# Side-chain replacements in a minibinder against a Paraburkholderia NlpC/P60 family protein

A site made of loops and short stretches of helix poses a mixed chemical problem: backbone groups, charged side chains and aromatic rings lie close together, and a binder must compensate for the water it displaces from them. The target here, an NlpC/P60 family protein from Paraburkholderia, presents such a site to an 85-residue helical minibinder. All structures and effects on binding are computed by prediction, and none is measured.

Target sequence: MAGGQNIKTLCENHWARWKADCSGFLKAVAADLDITLTGDANSIIDTIGRAPWTQLGSDADKAVAYAGLGYLVVAGLKATHHGHVVIVMPGQSKPYPLAYWGRYGGVGRKNTAINFSWSHADLANVQYYAIKP

Starting binder: QHRRYLTPSEIRALVNRLRREVGELERLRRRGEDVDAMQASLHDQIRAVFQQAMEAKEASDDPAAKAQYAADIRTLERLGAEVLQ

Here is the predicted structure of the unmutated complex.
């Protein structure tokens, strides 16, 4: 789908500036799609956990399918000090979806499987959210 | 703040150890052994070394060091996928 390729292009455009900031990266990409998100990762997860965002649960295959249809798809998990959010890419979900993310206090990744974004213990609790731009 | 980043040699040594341990995980898995705890441990170790390698690569000004880190990062990506099979 053209939308899925469009979102990847937006991720590439913003990555250099936002590679050290997971919530900032997502907010910048979302803003290009006229989707306003504010606050830190925990606050964003609260926002996207409500309408009009579609709640996909822990279903990685569905997340990848929605990304392929041009939805902005976010994988996220709240945490006590710093939650984390990543933008899911279309394609295969084996072993886990590919995503783009910034990383607070470090360096994010481009088009990388999300098992590198969360610990083994946290990965099972990651939730997916989708919105049609 | 001295020694904040691992050198290319230090990363390579960790990657070589992790490669051997993933090989052992795969061998145990083929024998039908329960590998759940080992899998969880290796997942977290691979992720930690991956993060260290990414940070070291970003901080480096040496093209040869960056290339070696990049190669090891690709190896870590492959190992991460193998662990989660």

In the starting model, binder helix 2 runs from target His120, past Phe116 and Arg109, to Val107 and Lys19. Binder helix 3 lies alongside it and also reaches target Pro95, Tyr96 and Asn115. Each variant makes one replacement in the baseline, meaning the best binder so far.

1. The binder bearing A81Q is predicted to engage the target less tightly than the baseline does. Binder Ala81, in helix 3, rests against target Pro95, whereas the model cannot place the glutamine with confidence. A longer, polar side chain may fit poorly against the proline ring. Alanine is retained.

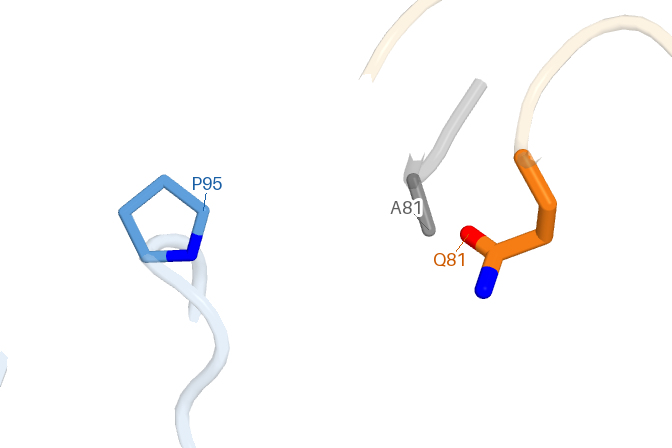
A81Q beside target Pro95, with the old side chain in gray, the new one in orange and target residues in blue. Only one of the repeated predictions is pictured each time, with dashes for its possible hydrogen bonds; a bond that most other predictions lack is treated as absent in the text.

2. For this binder, G80Y is expected to hinder binding. Binder Gly80, in helix 3, only grazes target Asn115 and Phe116, and the tyrosine takes up no reliable position. There may be too little room for a ring, although no modelled contact confirms this. Glycine stays.

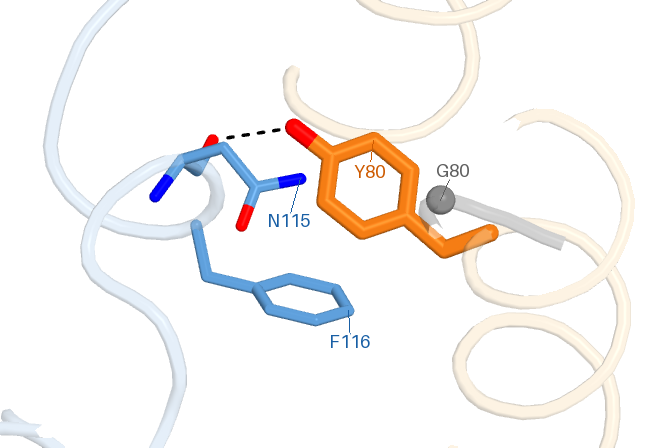
G80Y with target Asn115 and Phe116.

3. Variant F50W has a predicted affinity roughly matched to the baseline. Binder Phe50, in helix 2, lies against target Arg109 and Phe116, and tryptophan does the same. The larger ring finds no new partner, which is consistent with the unchanged result. The baseline keeps phenylalanine.

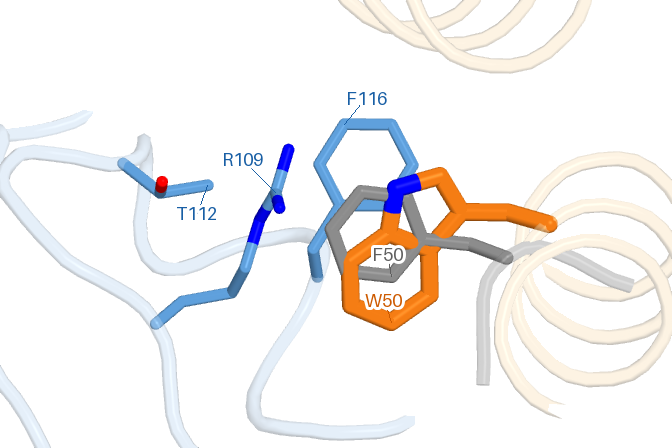
F50W with target Arg109, Thr112 and Phe116.

4. Our model suggests that E55D enhances recognition of the target. Binder Glu55, in helix 2, merely brushes target Gly105 and Gly106. Aspartate instead forms a salt bridge with target Arg103 and a hydrogen bond to the backbone of Val107. Since the charge is unchanged, the gain probably reflects better placement of the carboxylate on a shorter side chain. E55D enters the baseline.

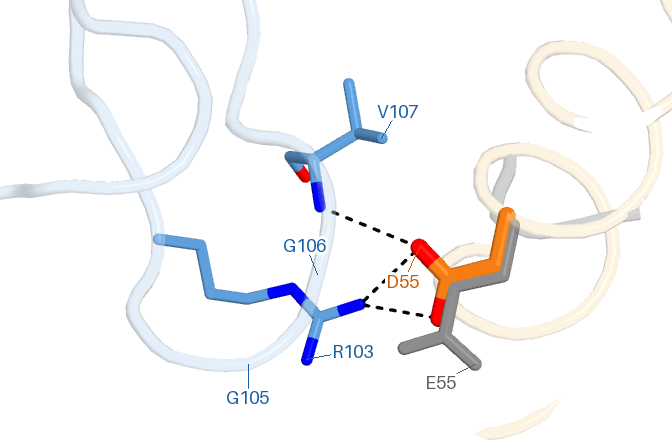
E55D with target Arg103, Gly105, Gly106 and Val107.

5. The binder bearing H43Y is predicted to engage the target far less tightly than the baseline does. Binder His43, in helix 2, hydrogen-bonds to target His120 and to the backbone of Asn115 and Trp118, while nestling against Ser119, His120 and Leu123. The tyrosine has no dependable placement. Its longer phenol group probably cannot reproduce the bonding geometry of the compact imidazole ring. Histidine is retained.

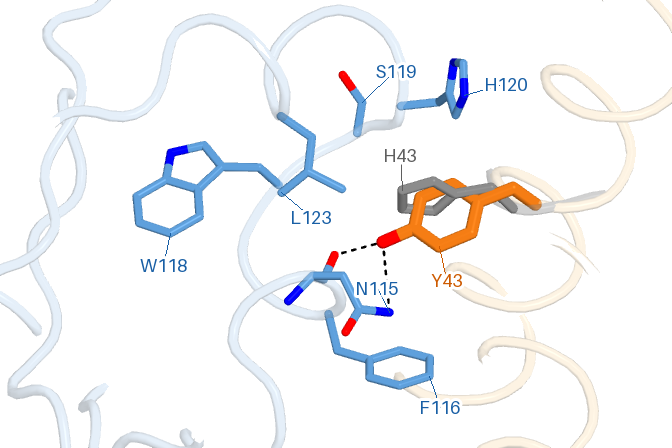
H43Y with target Asn115, Trp118, Ser119, His120 and Leu123.

6. For this binder, F50D is computed to help binding greatly. Binder Phe50 offers only packing to target Arg109 and Phe116. Aspartate still touches Phe116 and forms a salt bridge with Arg109, suggesting that charge pairing is worth more here than aromatic surface. Elsewhere, binder His43 gains packing against target Asn115, and binder Arg47 loses its hydrogen bond to the target Trp118 backbone. F50D is carried forward with E55D.

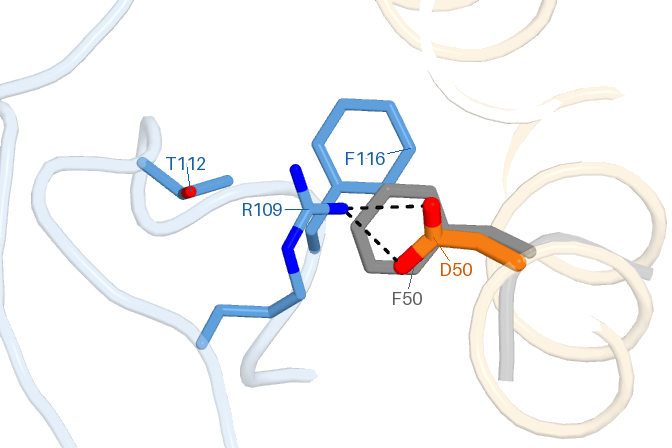
F50D with target Arg109, Thr112 and Phe116.

7. Variant E77M has a decreased predicted affinity relative to the baseline. Binder Glu77, in helix 3, forms a salt bridge with target Arg109, which methionine exchanges for contact with Phe116. Binder Arg47 also loses its hydrogen bonds to the backbone of target Phe116 and Ser117, along with its packing against Ser117. The nonpolar contact apparently does not repay these losses, and glutamate stays.

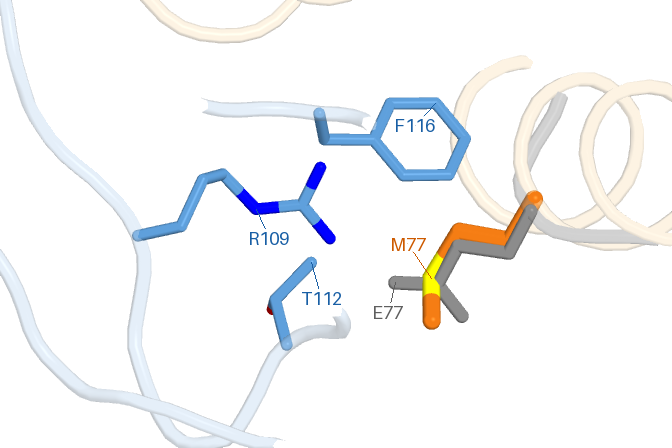
E77M with target Arg109, Thr112 and Phe116.

8. Our model suggests that M54R strongly hinders recognition of the target. Binder Met54, in helix 2, leans on target Arg109. Arginine preserves that contact but brings positive charges close together. Repulsion is the likely cost, and it is not offset when binder Arg47 regains its hydrogen bond to the target Trp118 backbone. Methionine is retained.

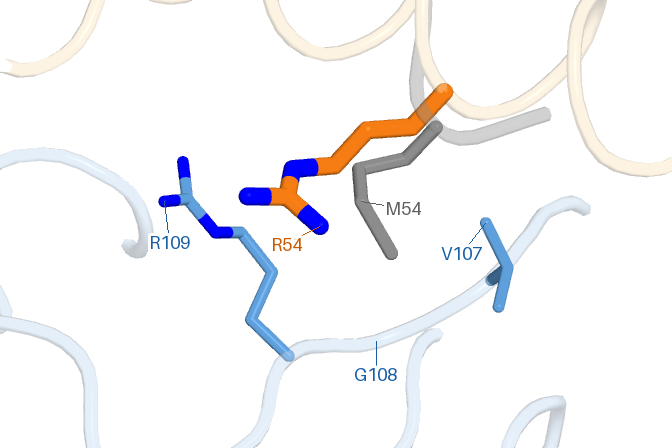
M54R with target Val107, Gly108 and Arg109.

9. The binder bearing D44S is predicted to engage the target much less tightly than the baseline does. Binder Asp44, in helix 2, hydrogen-bonds to the backbone of target His120, while serine makes no lasting contact. Binder Ala40 also loses contact with His120, and binder His43 loses its packing on target Asn115 and its bond to the Trp118 backbone. Binder His43 and Leu84 gain contacts with target His120, but binder Arg47 comes close to the like charge of target Arg103. Aspartate appears to hold this region in register, and it is kept.

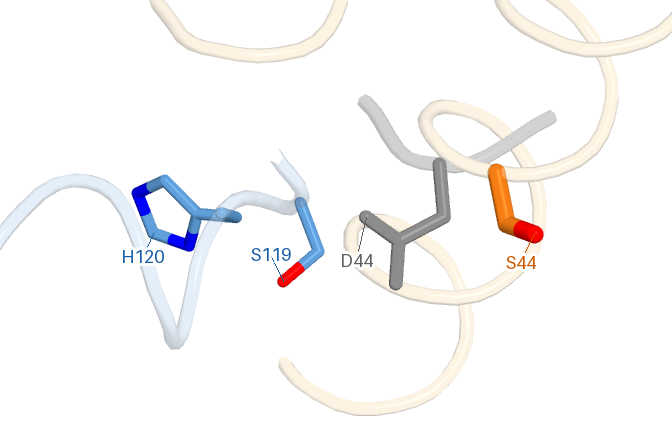
D44S with target Ser119 and His120.

10. For this binder, M54E is expected to hinder binding. Glutamate keeps the packing of binder Met54 against target Arg109 and adds a salt bridge to it, so the contacts alone do not explain the result. One possibility is that binder Asp50 and Glu77 already satisfy this arginine, and another acid only crowds negative charge around it. The uncharged methionine stays.

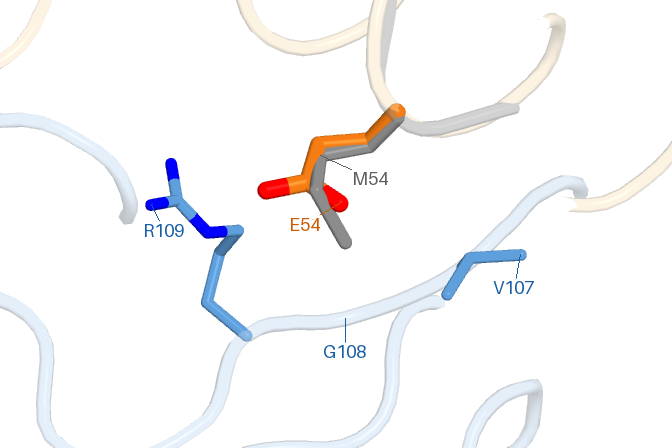
M54E with target Val107, Gly108 and Arg109.

11. Variant D50Q has a sharply decreased predicted affinity relative to the baseline. Binder Asp50 pairs with target Arg109 and touches Phe116, whereas the position of the glutamine is uncertain. A neutral amide can form hydrogen bonds but not a salt bridge, so polarity alone seems insufficient here. Aspartate is retained.

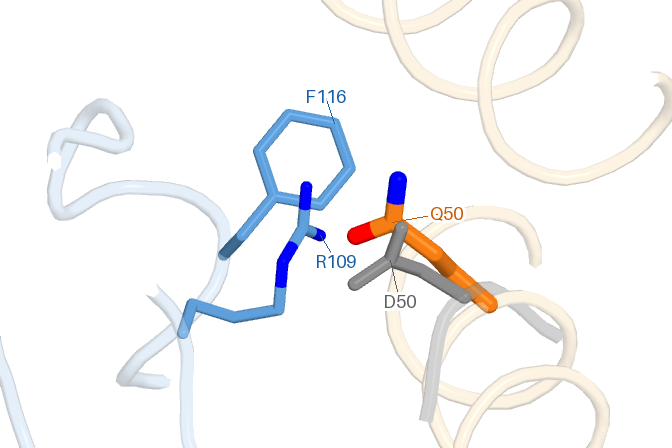
D50Q with target Arg109 and Phe116.

12. Our model suggests that R47M greatly hinders recognition of the target. Binder Arg47, in helix 2, lies along the target from Phe116 to Ser119 and hydrogen-bonds to the backbone of Phe116 and Ser117. Methionine preserves most of the packing but cannot donate those bonds, and binder Asp55 loses its salt bridge with target Arg103. A long side chain apparently needs the guanidinium tip to serve here. Arginine stays.

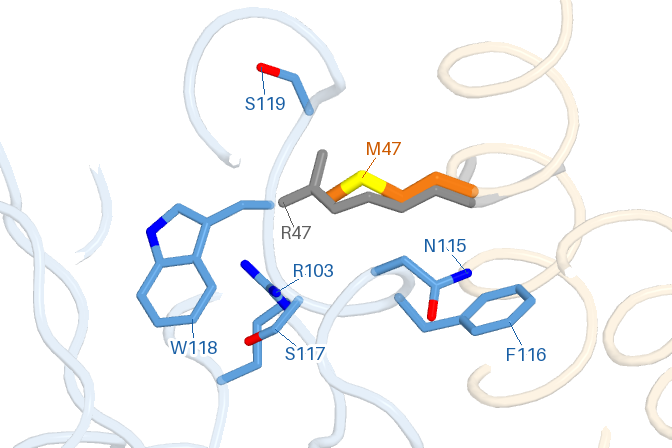
R47M with target Arg103, Phe116, Ser117, Trp118 and Ser119.

13. The binder bearing D44Y is predicted to engage the target far less tightly than the baseline does. Tyrosine gives up the bond from binder Asp44 to the target His120 backbone and finds no stable partner. Binder Ala40 and His43 lose the same contacts as they do with serine at position 44. Because small and large replacements behave alike, the missing carboxylate is a likelier cause than size. Aspartate is retained.

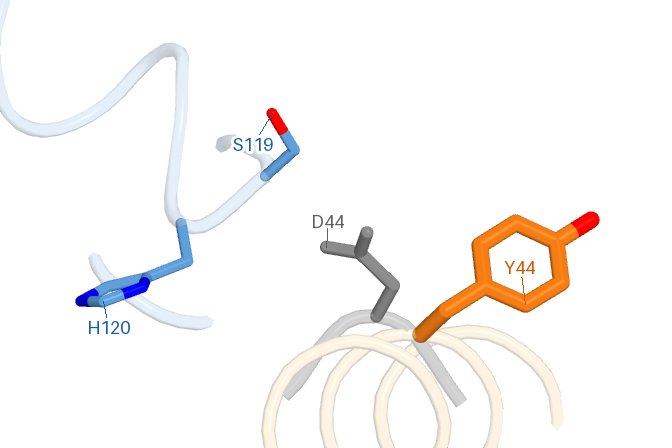
D44Y with target Ser119 and His120.

14. For this binder, E58R is computed to hinder binding severely. Binder Glu58, in helix 2, forms a salt bridge with target Lys19 and rests on Val107. Arginine touches both and adds a hydrogen bond to the target Gly106 backbone, but it places a positive charge beside the lysine. Turning attraction into repulsion probably outweighs the added bond. Glutamate stays.

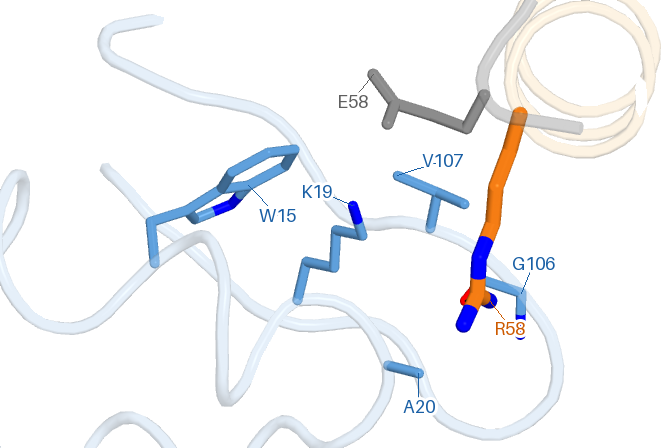
E58R with target Lys19, Gly106 and Val107.

15. Variant E77W has a greatly decreased predicted affinity relative to the baseline. The salt bridge between binder Glu77 and target Arg109 gives way to packing against target Thr112 and Phe116. As with methionine, nonpolar contact seems a poor substitute for the charge pair, and the bulk of the indole may add to the cost. The baseline is unchanged.

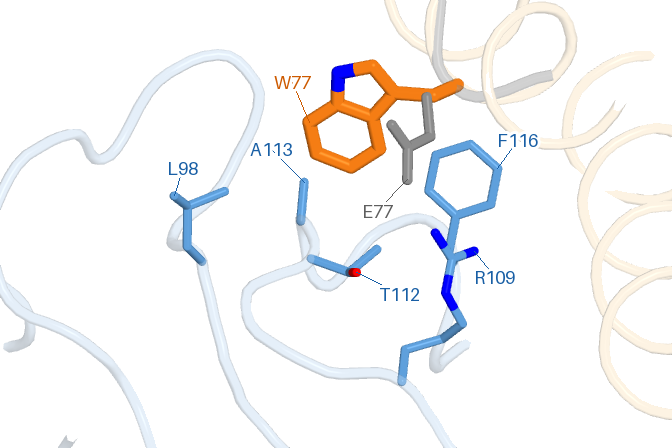
E77W with target Arg109, Thr112 and Phe116.

16. Our model suggests that R47N strongly hinders recognition of the target. Where binder Arg47 bonds to the backbone of target Phe116 and Ser117, asparagine bonds to that of Asn115 and Trp118, and its packing shrinks to Phe116 alone. Binder Gln51 gains hydrogen bonds to target Arg103 and the Val107 backbone, but binder Asp55 loses its salt bridge with Arg103. These alternative bonds apparently cannot make up for the reach of arginine, which is retained.

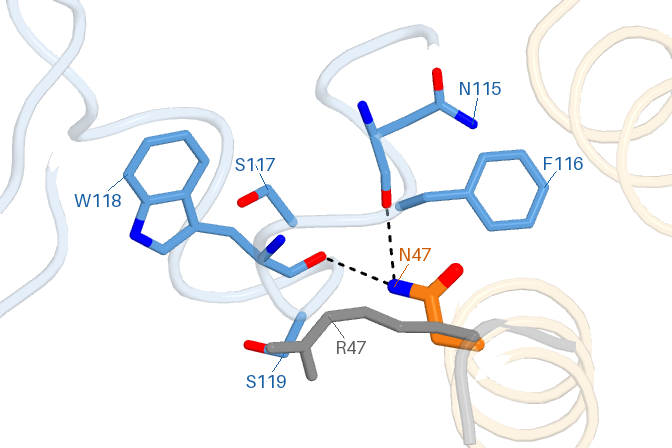
R47N with the target segment from Asn115 to Ser119.

17. The binder bearing E77R is predicted to engage the target much less tightly than the baseline does. The salt bridge from binder Glu77 to target Arg109 becomes a close approach of like charges, and binder Arg47 loses its bond to the target Phe116 backbone. Together with the methionine and tryptophan variants, this points to a preference for negative charge at position 77. Glutamate stays.

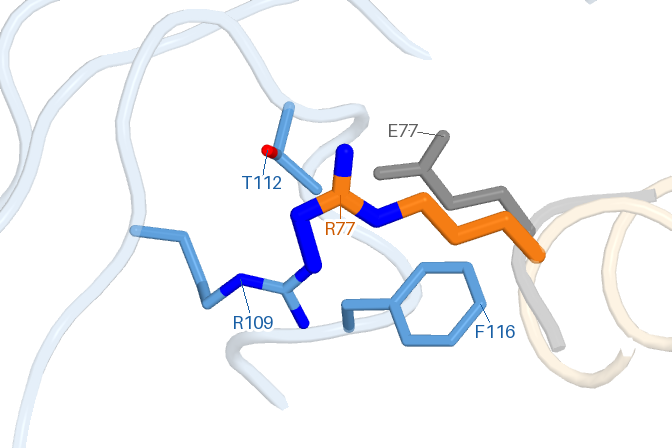
E77R with target Arg109, Thr112 and Phe116.

18. For this binder, D50Y is expected to hinder binding greatly. Tyrosine lies against target Arg109 and Phe116 and hydrogen-bonds to the arginine, but the salt bridge of binder Asp50 is gone. Binder His43 and Ile46 lose their packing on target Ser119 and Phe116, respectively, although binder Arg47 gains a bond to the target Trp118 backbone. A neutral hydrogen bond seems unable to stand in for the charge pair. Aspartate is retained.

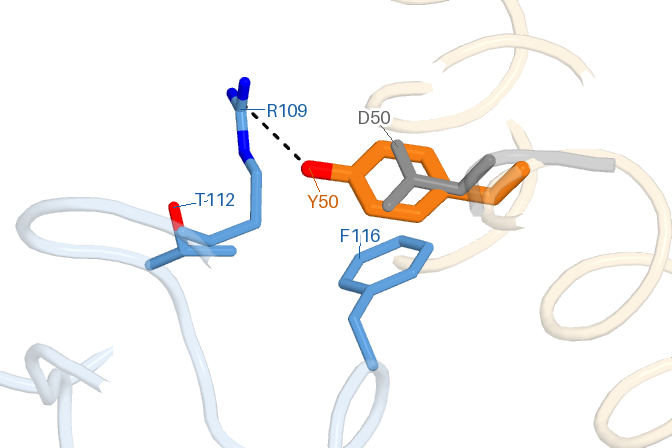
D50Y with target Arg109, Thr112 and Phe116.

19. Variant L84A has an increased predicted affinity relative to the baseline. Binder Leu84, near the end of helix 3, touches target Pro95, Tyr96 and Asn115, whereas alanine touches only Tyr96. Binder His43 meanwhile gains a hydrogen bond to the target His120 backbone. Reduced packing does not itself explain the gain, but the smaller side chain may let helix 2 settle more favorably. L84A enters the baseline.

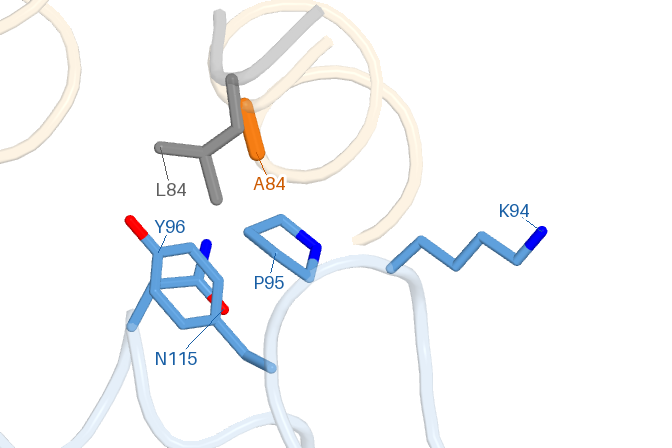
L84A with target Pro95, Tyr96 and Asn115.

The best design overall combines F50D, E55D and L84A. It is predicted to bind far better than the starting binder, and its interface is modelled with confidence.

Final binder: QHRRYLTPSEIRALVNRLRREVGELERLRRRGEDVDAMQASLHDQIRAVDQQAMDAKEASDDPAAKAQYAADIRTLERLGAEVAQ

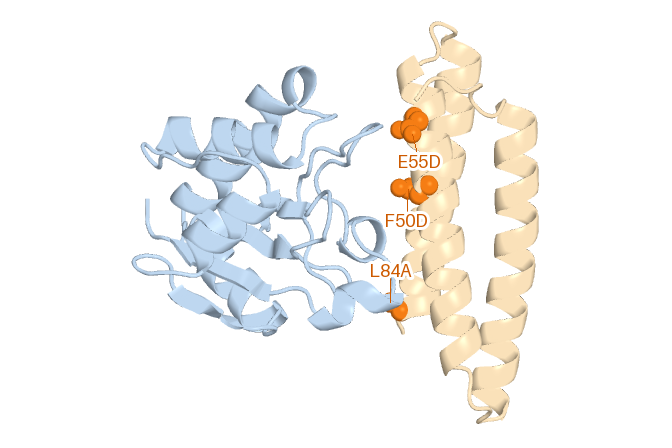
The whole final complex, with the target in pale blue, the binder in pale orange and the side chains that differ from the start as orange spheres.

The predictions favor a binder that meets the basic residues of this target with well-placed acids. Binder Asp50 and Glu77 pair with target Arg109, binder Asp55 with target Arg103, and binder Glu58 with target Lys19. Placement matters as well as charge, since aspartate outperforms glutamate at binder position 55, and uncharged methionine outperforms both glutamate and arginine at 54. Positive charge is strongly disfavored at 54, 58 and 77, and none of the neutral side chains tried at 50 or 77 matches the acid.

Along the target segment from Asn115 to His120, the predictions favor hydrogen bonds to the backbone from binder His43, Asp44 and Arg47: a compact imidazole, a short carboxylate and a long side chain ending in guanidinium. Every replacement tried at these positions carries a large predicted cost. Where helix 3 faces target Pro95, Tyr96 and Asn115, the models prefer the small binder residues Gly80, Ala81 and Ala84, so added bulk there is best avoided.